Engineer: What is the target, and where does the binder sit?

Analyst: It is an NTP pyrophosphohydrolase from Actinomyces qiguomingii. A binder strand pairs with an exposed target strand, flanked by loops and helices. All structures and binding changes here are computed, not measured.

Engineer: The target sequence is: MIADQMQRQLTYPTYLTEGAYFSLGVQPLPEGVRFPDELADDDPERMRYMQAAGSNRAMTIEARVPDPDGSYVHYVLEREPVADPDRWMPLSWDNGSPEPYTIDLHPEEIFTGEQAVPVFRDYIINGQLPEPQLLRTIDV

The starting binder is: MEVREINARVLLDGEVYRAEAVEGDRVRLEDGRTLPLSEVLFVPPDDDNVRVSAEENPSGAPVARVFRRYPDADFAPWLVSEIPLERFLERLAR

This is the structural model for those sequences.
């Protein structure tokens, strides 16, 4: 149900590519929680999510996992292990800034919408991130 | 000061109020209070499954973070998207 909606949003150009959304994501909620306002402002679960940005042809996927102490780990996801850690490519999109927002990614960290679908489906259905070798930690 | 008449509900401290207008970066409620947009959650007039938070993204751009619940999946995650804040406010206009 929600995974099917996310599949449409990731693969159709209407959403990211044509600028209806700056980003698309999913936030799991604790059992019994229906709406975000039911979480305390400092609840660590506010920092648990998976998010995509870019276009349906080329997007980044990031995930955040909270720690109980109010900190978190932030990941850039990868389709396959990075072959050359010194190779970087730019990815740019409109995030509302005056200039296009640009990040540098390894080629293996850029997904098409179709490649993103199974990743989001596993996260939505099973709460699973990819295996650790497909996760690059960014310290913030 | 720009004043935009809107048709929306807001949640504040667990209570629902009608929002009548947005005045700059503040919302005016039916009871006469004005509050920063960031202090309330918007509920569109005809969709109880949506909550919208007015925020800034890390680049400082104003966004509406839209949380959408699908009723048939009460235990499923929220679908969360970001859109331009101005676009969201235009959709609330009377």
């Amino acid at each position: 149900m929600i995974a099917d909606q996310m599949q449409r949003q990731l693969t159709y150009p209407t959403y990211l590519t044509e600028g209806a959304y700056f980003s698309l994501g999913v936030q799991p909620l604790p059992e019994g929680v229906r709406f975000p306002d039911e979480l305390a402002d400092d609840d660590p679960e506010r920092m648990r999510y998976m998010q995509a940005a870019g276009s349906n042809r080329a997007m980044t996927i990031e995930a955040r996992v909270p720690d109980p102490d109010g900190s978190y780990v932030h990941y850039v996801l990868e389709r396959e292990p990075v072959a050359d850690p010194d190779r970087w490519m730019p990815l740019s999109w409109d995030n509302g800034s005056p200039e296009p927002y640009t990040i540098d990614l390894h080629p293996e960290e850029i997904f098409t919408g179709e490649q993103a679908v199974p990743v989001f489906r596993d996260y939505i259905i099973n709460g699973q991130l990819p295996e650790p070798q497909l996760l690059r930690t960014i310290d913030v | 000061m720009e004043v935009r008449e809107i048709n929306a509900r807001v949640l504040l401290d667990g209570e629902v109020y009608r929002a009548e207008a947005v005045e700059g970066d503040r919302v005016r409620l039916e009871d006469g209070r004005t509050l920063p947009l960031s202090e309330v959650l918007f509920v569109p007039p005809d969709d109880d499954n949506v909550r919208v938070s007015a925020e800034e993204n890390p680049s400082g751009a104003p966004v509406a973070r839209v949380f959408r619940r699908y009723p048939d999946a009460d235990f499923a995650p929220w679908l969360v998207s970001e859109i331009p804040l101005e676009r969201f406010l235009e959709r609330l206009a009377r």

Does I83A strengthen the binder's hold on the target?

Analyst: No, predicted binding stays roughly where it was. Position 83 lies in the binder's pairing strand, against target Y21. Alanine keeps that contact, and binder E82 makes additional contact with target S23. The full isoleucine seems dispensable, but without a gain the starting design remains the baseline, our best so far.

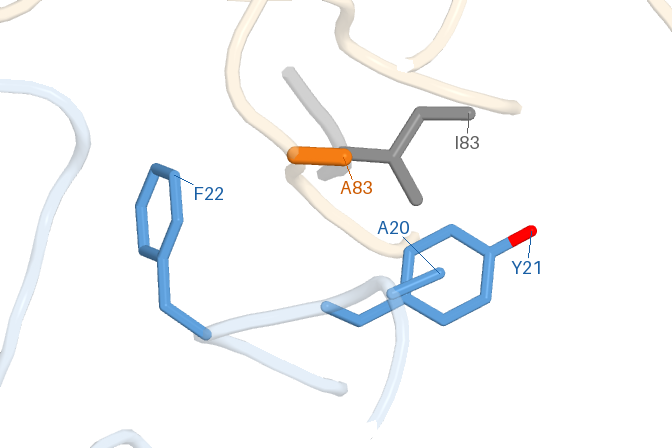
I83A beside target A20, Y21 and F22, with the old side chain gray, the new one orange and target residues blue. Only one of the repeated predictions is pictured each time, with dashes for its possible hydrogen bonds; the description keeps to bonds found in a majority of the models.

Engineer: Evaluate the effect of L79F on affinity.

Analyst: There is no discernible predicted effect. Binder L79, in the same strand, rests against target helix residues I2, Q5 and M6. Phenylalanine keeps I2 and M6 and trades Q5 for Q9, while binder R87 stops packing against target A20. One hydrophobic side chain appears to replace another evenly, so leucine stays.

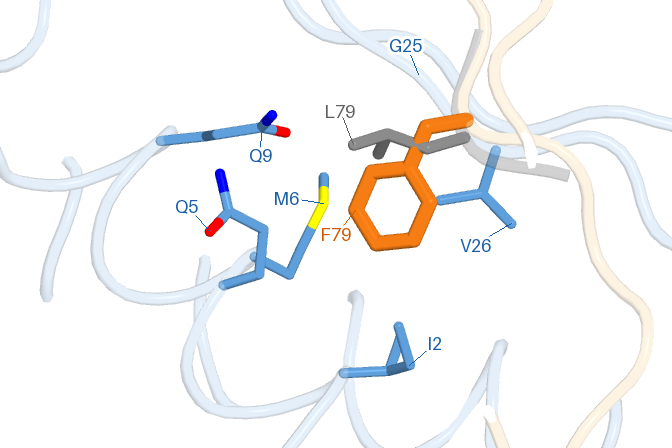
L79F with target I2, Q5, M6 and Q9.

Engineer: Can you tell me whether L41D improves affinity?

Analyst: No, modelled affinity is steady. Binder loop residue L41 lies against target D37, and aspartate puts a second negative charge there. The expected repulsion brings no evident penalty, perhaps because water screens it. The baseline is unchanged.

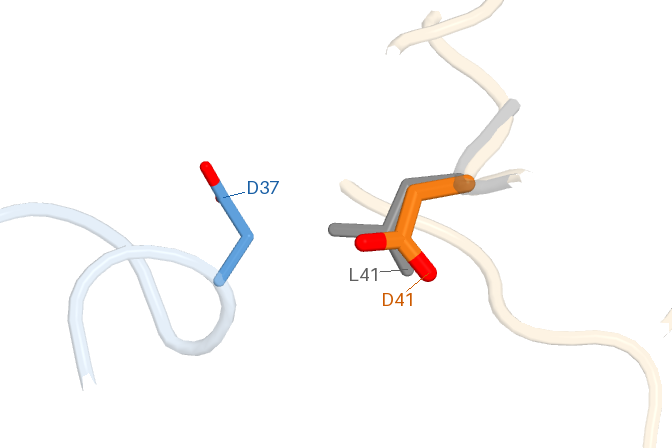
L41D next to target D37.

Engineer: Consider P84V. Does it raise, lower or preserve binding?

Analyst: It raises predicted binding. At the end of the pairing strand, proline touches target F22, while valine reaches G96 too. Binder S81 gains a hydrogen bond to target Y15, and binder A61 and E82 meet target S97 and F22 respectively, though binder R87 lets go of target A20. Valine's branched side chain suits strands and probably fills this spot better. This variant becomes the baseline.

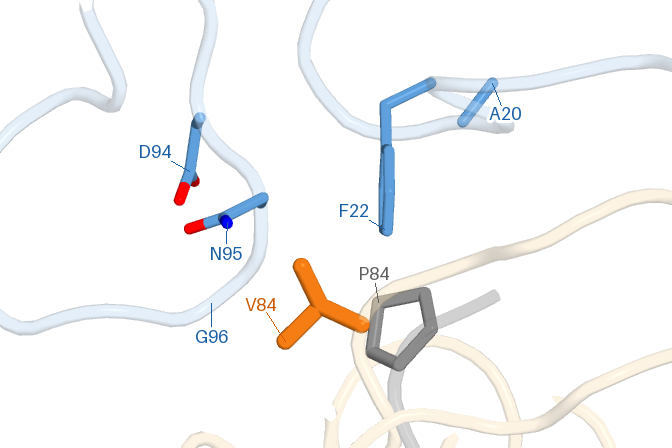
P84V among target A20, F22, D94, N95 and G96.

Engineer: Would the I83F variant be preferred over that baseline?

Analyst: No, the baseline is predicted to bind better. Phenylalanine touches target A20 and Y21 just as isoleucine does, but binder S81 loses its bond to target Y15, V84 leaves target F22, and R69 leaves target F35. The larger ring may nudge the binder out of place, so I83 stays.

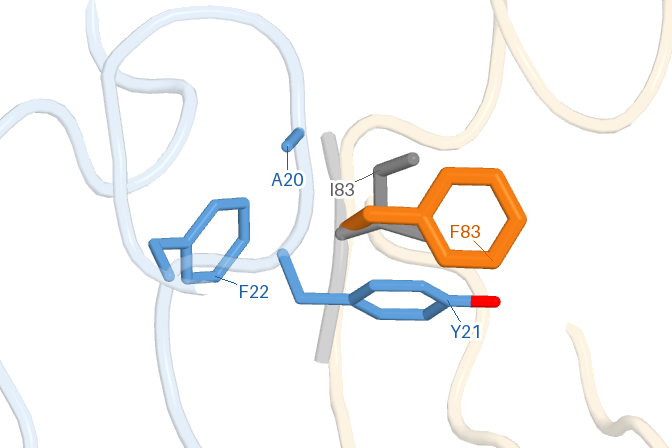
I83F with target A20, Y21 and F22.

Engineer: Does S59Q/V84P strengthen the hold?

Analyst: No, computed binding is about the same. In a binder loop, S59 hydrogen-bonds to target S97, whereas the longer glutamine bonds to N95 and lies against Y101. Restoring proline gives up target G96, and the S81 bond to target Y15 disappears. A gain and a loss may be cancelling, though this variant cannot separate them. Neither mutation is kept.

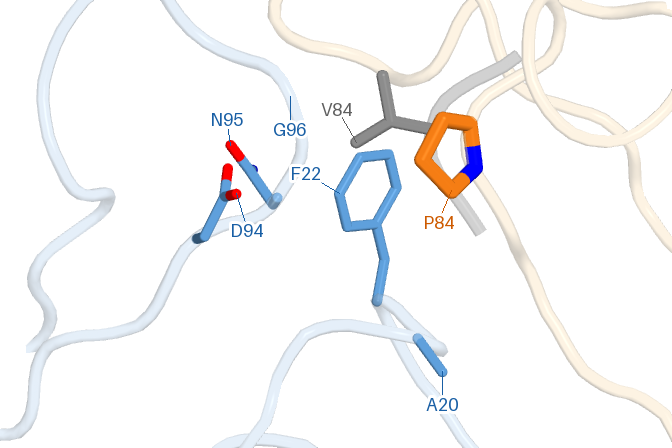
V84P with target A20, F22, D94, N95 and G96.

Engineer: What effect does L79I have on affinity?

Analyst: None is discernible in the prediction. In this baseline, leucine contacts target I2 and M6, and isoleucine shifts to Q5 and M6. As with phenylalanine, M6 stays covered, suggesting this patch accepts several hydrophobic shapes. L79 remains.

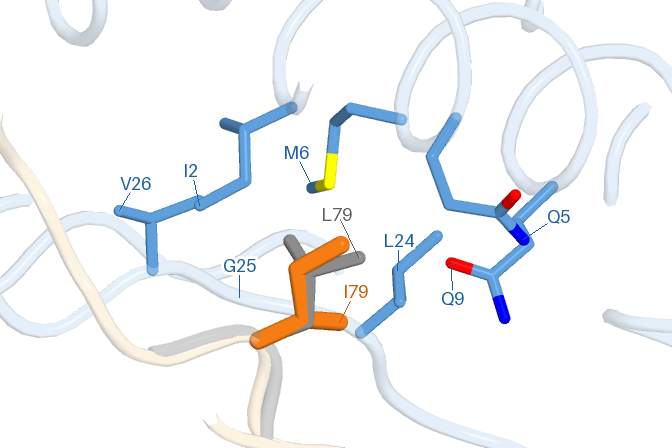
L79I with target I2, Q5, M6 and L24.

Engineer: Does S59Q/F75E improve affinity?

Analyst: Yes, predicted affinity improves. Q59 again replaces serine's bond to target S97 with a bond to N95 and contact with Y101. Binder loop residue F75 only grazes target L29, and glutamate just brushes I2 and I124. Glutamine's reach could help, as could replacing a little-used hydrophobic ring with a water-friendly group, but neither is tested alone. Both enter the baseline.

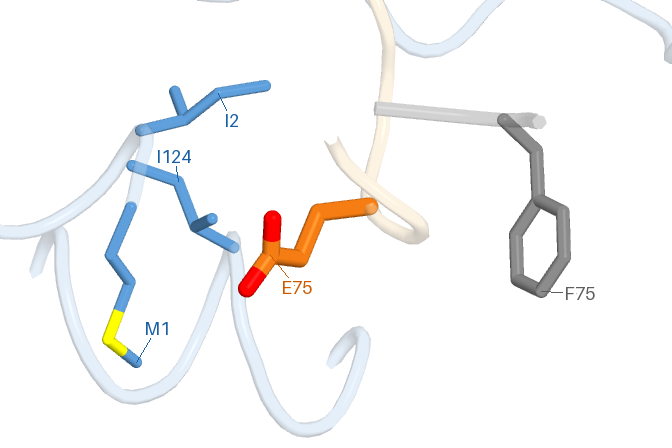
F75E near target M1, I2 and I124, with the old binder laid onto the new pose.

Engineer: Does A61V/R91M raise, lower or preserve binding?

Analyst: It lowers predicted binding sharply. Binder strand residue 61 meets target G96 and S97 as either alanine or valine. In the binder's helix, R91 hydrogen-bonds to target Y21, while methionine finds no lasting partner. Binder V84 also loses target F22 and N95, and S81 stops packing against target Y15. Crowding at 61, the missing bond or both could be responsible. The baseline stands.

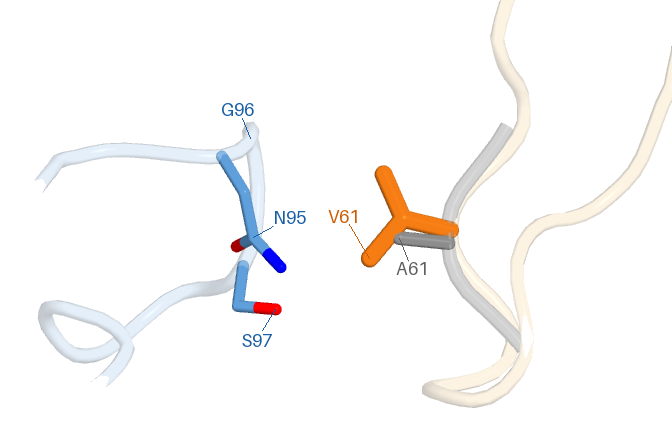
A61V against target N95, G96 and S97.

Engineer: Would N57D be preferred over the baseline?

Analyst: No, the baseline binds better in the prediction. Binder strand residue N57 hardly reaches target N95, and aspartate forms a hydrogen bond with it. However, binder Q59 loses its own bond to N95, and R87 loses a salt bridge with target D94. The new bond seems to displace more useful ones, so N57 stays.

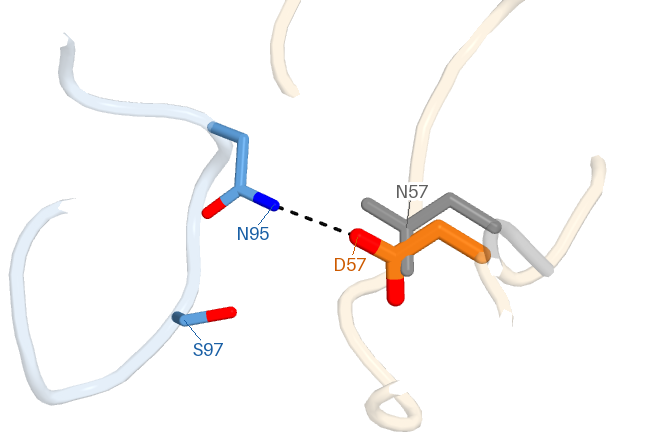
N57D with target N95 and S97.

Engineer: Does E75I/I83W strengthen the hold?

Analyst: No, predicted binding gets far weaker. In the baseline, E75 skims target I2 and I124, and I83 rests on target A20 and Y21. The variant cannot be placed reliably, so its contacts are unknown. An oversized tryptophan would fit the phenylalanine result at 83, but E75I may contribute. Both are dropped.

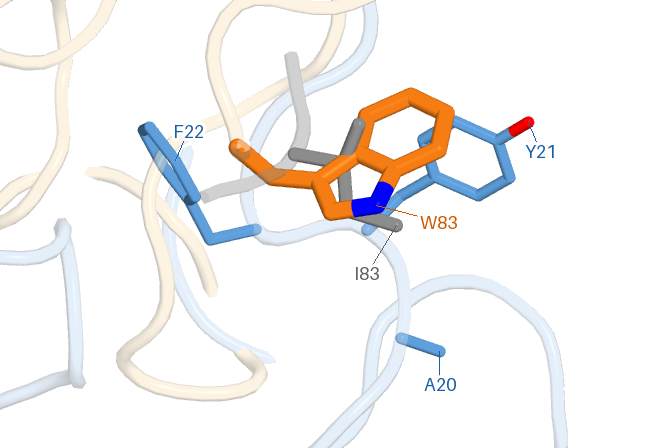
I83W near target A20, Y21 and F22, with the variant laid onto the earlier design's pose.

Engineer: Evaluate the effect of P77F.

Analyst: Predicted affinity increases. At the start of the pairing strand, proline makes only glancing contact with target I2, Q27, P28 and L29. Phenylalanine settles against target V26, Q27, P28, Y123 and I124, a largely hydrophobic patch spanning strand and helix. Binder A76 gains a backbone hydrogen bond with target L29, and E75 reaches target M1, although L79 leaves target I2. Filling the patch probably explains the gain, and F77 joins the baseline.

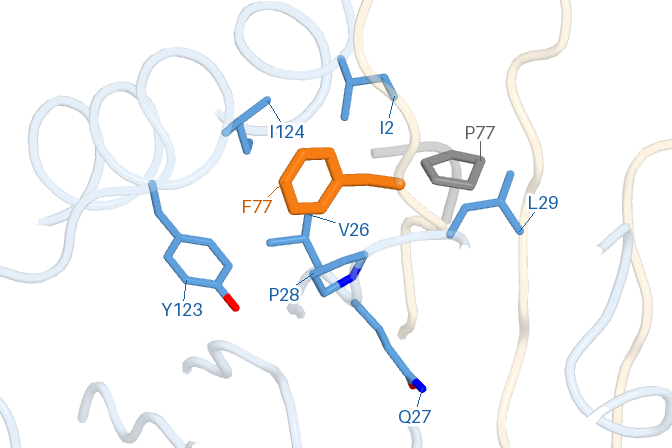
P77F with target V26, Q27, P28, Y123 and I124.

Engineer: Can you tell me whether V84A improves affinity?

Analyst: No, modelled affinity drops. Valine sits against target F22, N95 and G96, while alanine scarcely reaches F22 and G96. The S81 bond to target Y15 goes too. New hydrogen bonds from binder N57 and Q59, to target N95 and Y101 respectively, apparently cannot offset the lost packing. V84 stays.

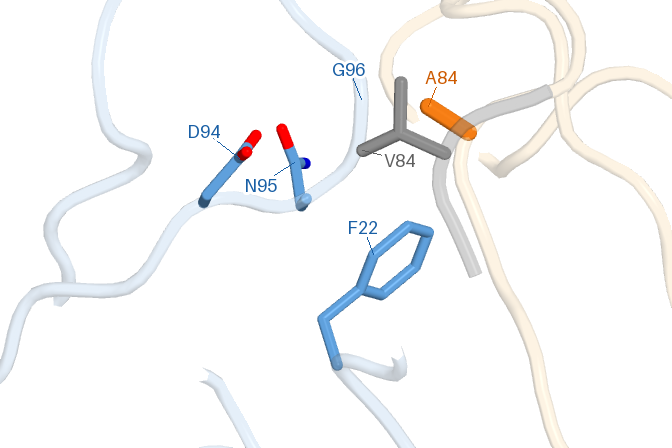
V84A with target F22, D94, N95 and G96.

Engineer: Consider I83K. What happens to binding?

Analyst: It falls steeply in the prediction. Isoleucine lies against target A20 and Y21, but the lysine variant has no dependable bound arrangement to inspect. A long, charged side chain may suit that nonpolar contact poorly. With alanine tolerated and phenylalanine disfavored, the position seems to prefer something compact. I83 is retained.

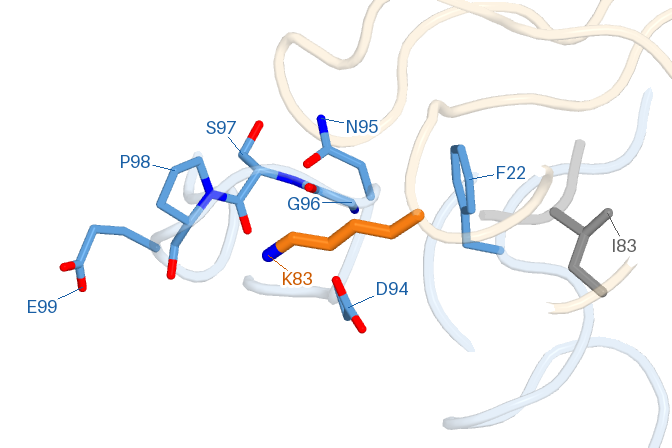
I83K near target F22 and the D94 to E99 stretch, with the variant laid onto the earlier design's pose.

Engineer: Would the R51M variant be preferred?

Analyst: No, neither is predicted to bind better. Binder strand residue R51 touches target F35 and sits near the like charge of target R34. Methionine keeps F35 and removes that charge, and binder D48 gains a hydrogen bond to R34. The contacts do not explain why this brings no gain. The baseline keeps R51.

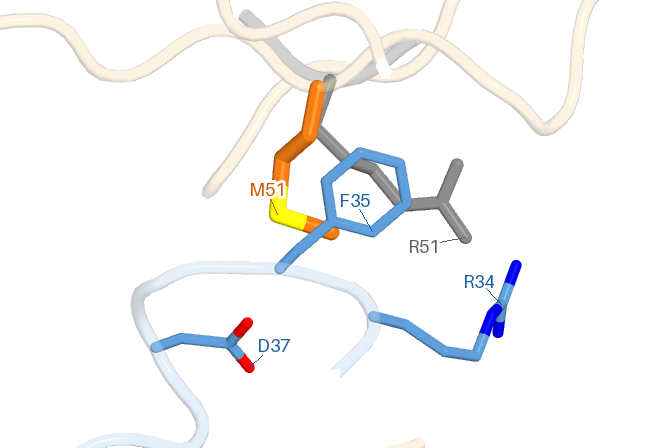
R51M with target R34, F35 and D37.

Engineer: Does F77L/R87Q strengthen the hold?

Analyst: No, computed binding gets weaker. Leucine keeps target V26 and I124 and adds I2, but gives up Q27, P28 and Y123. Binder helix residue 87 is marginal either way, grazing target G19 as arginine and A20 as glutamine. Binder Y70, E75 and L79 also lose target Q5, M1 and L24 respectively. Losing the ring is a plausible cause, though R87Q cannot be excluded. Neither is kept.

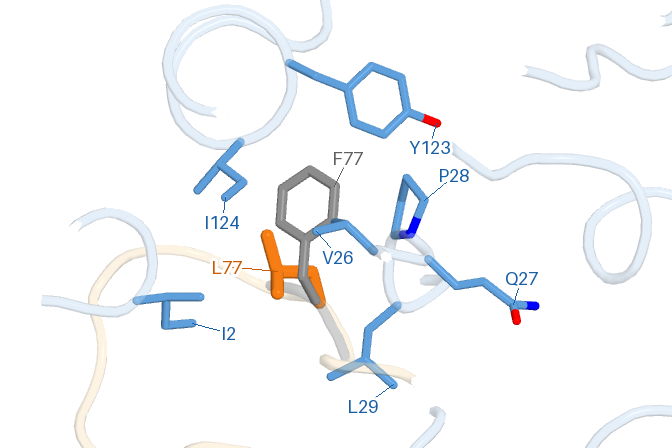
F77L with target I2, V26, P28, Y123 and I124.

Engineer: Evaluate the effect of E75A/L79F.

Analyst: Predicted affinity decreases. Glutamate lies against target M1 and I124, whereas alanine only brushes I2 and L29. F79 keeps target Q5 and M6 and exchanges L24 for I2, Q9 and V26, while binder A73 loses target I2. The earlier neutral L79F result points toward E75A, but that baseline lacked F77, so the cause is uncertain. The baseline stays.

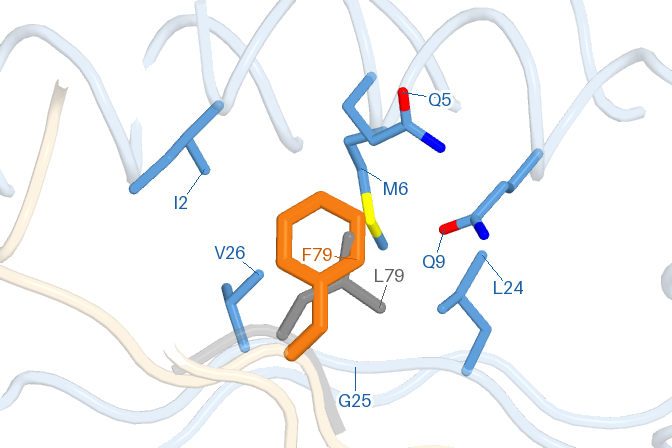
L79F with target I2, Q5, M6, Q9, L24 and V26.

Engineer: Which design is best overall?

Analyst: The one carrying S59Q/F75E/P77F/V84 in place of the original S59, F75, P77 and P84. It is predicted to bind far better than the start, with a confidently modelled interface.

Its sequence is: MEVREINARVLLDGEVYRAEAVEGDRVRLEDGRTLPLSEVLFVPPDDDNVRVSAEENPQGAPVARVFRRYPDADEAFWLVSEIVLERFLERLAR

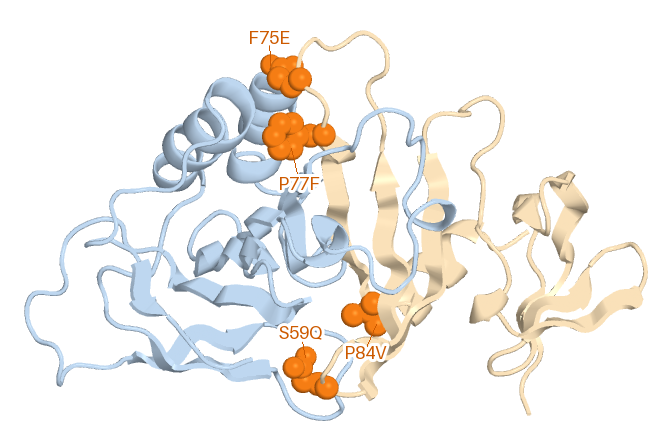
The final complex, target pale blue and binder pale orange, with side chains that differ from the start as orange spheres.

Engineer: What does this target want from a binder?

Analyst: The predictions favor a strand whose backbone pairs with target F22, S23, G25 and Q27, here through binder W78, V80 and E82. W78 also nestles into the target stretch from L29 to L39, though these residues go unmutated.

Along that strand, they favor an aromatic ring at binder 77 against target V26, P28, Y123 and I124, and valine over proline or alanine at 84 against target F22 and G96. Binder 79 accepts several hydrophobic side chains over target M6, while 83 suits a compact nonpolar one. In the loops, Q59 and E75 are favored as a pair.

They disfavor bulky or positively charged side chains at 83, aspartate at 57, and the combinations A61V/R91M, F77L/R87Q and E75A/L79F. The charge changes at binder 41 and 51 make little predicted difference.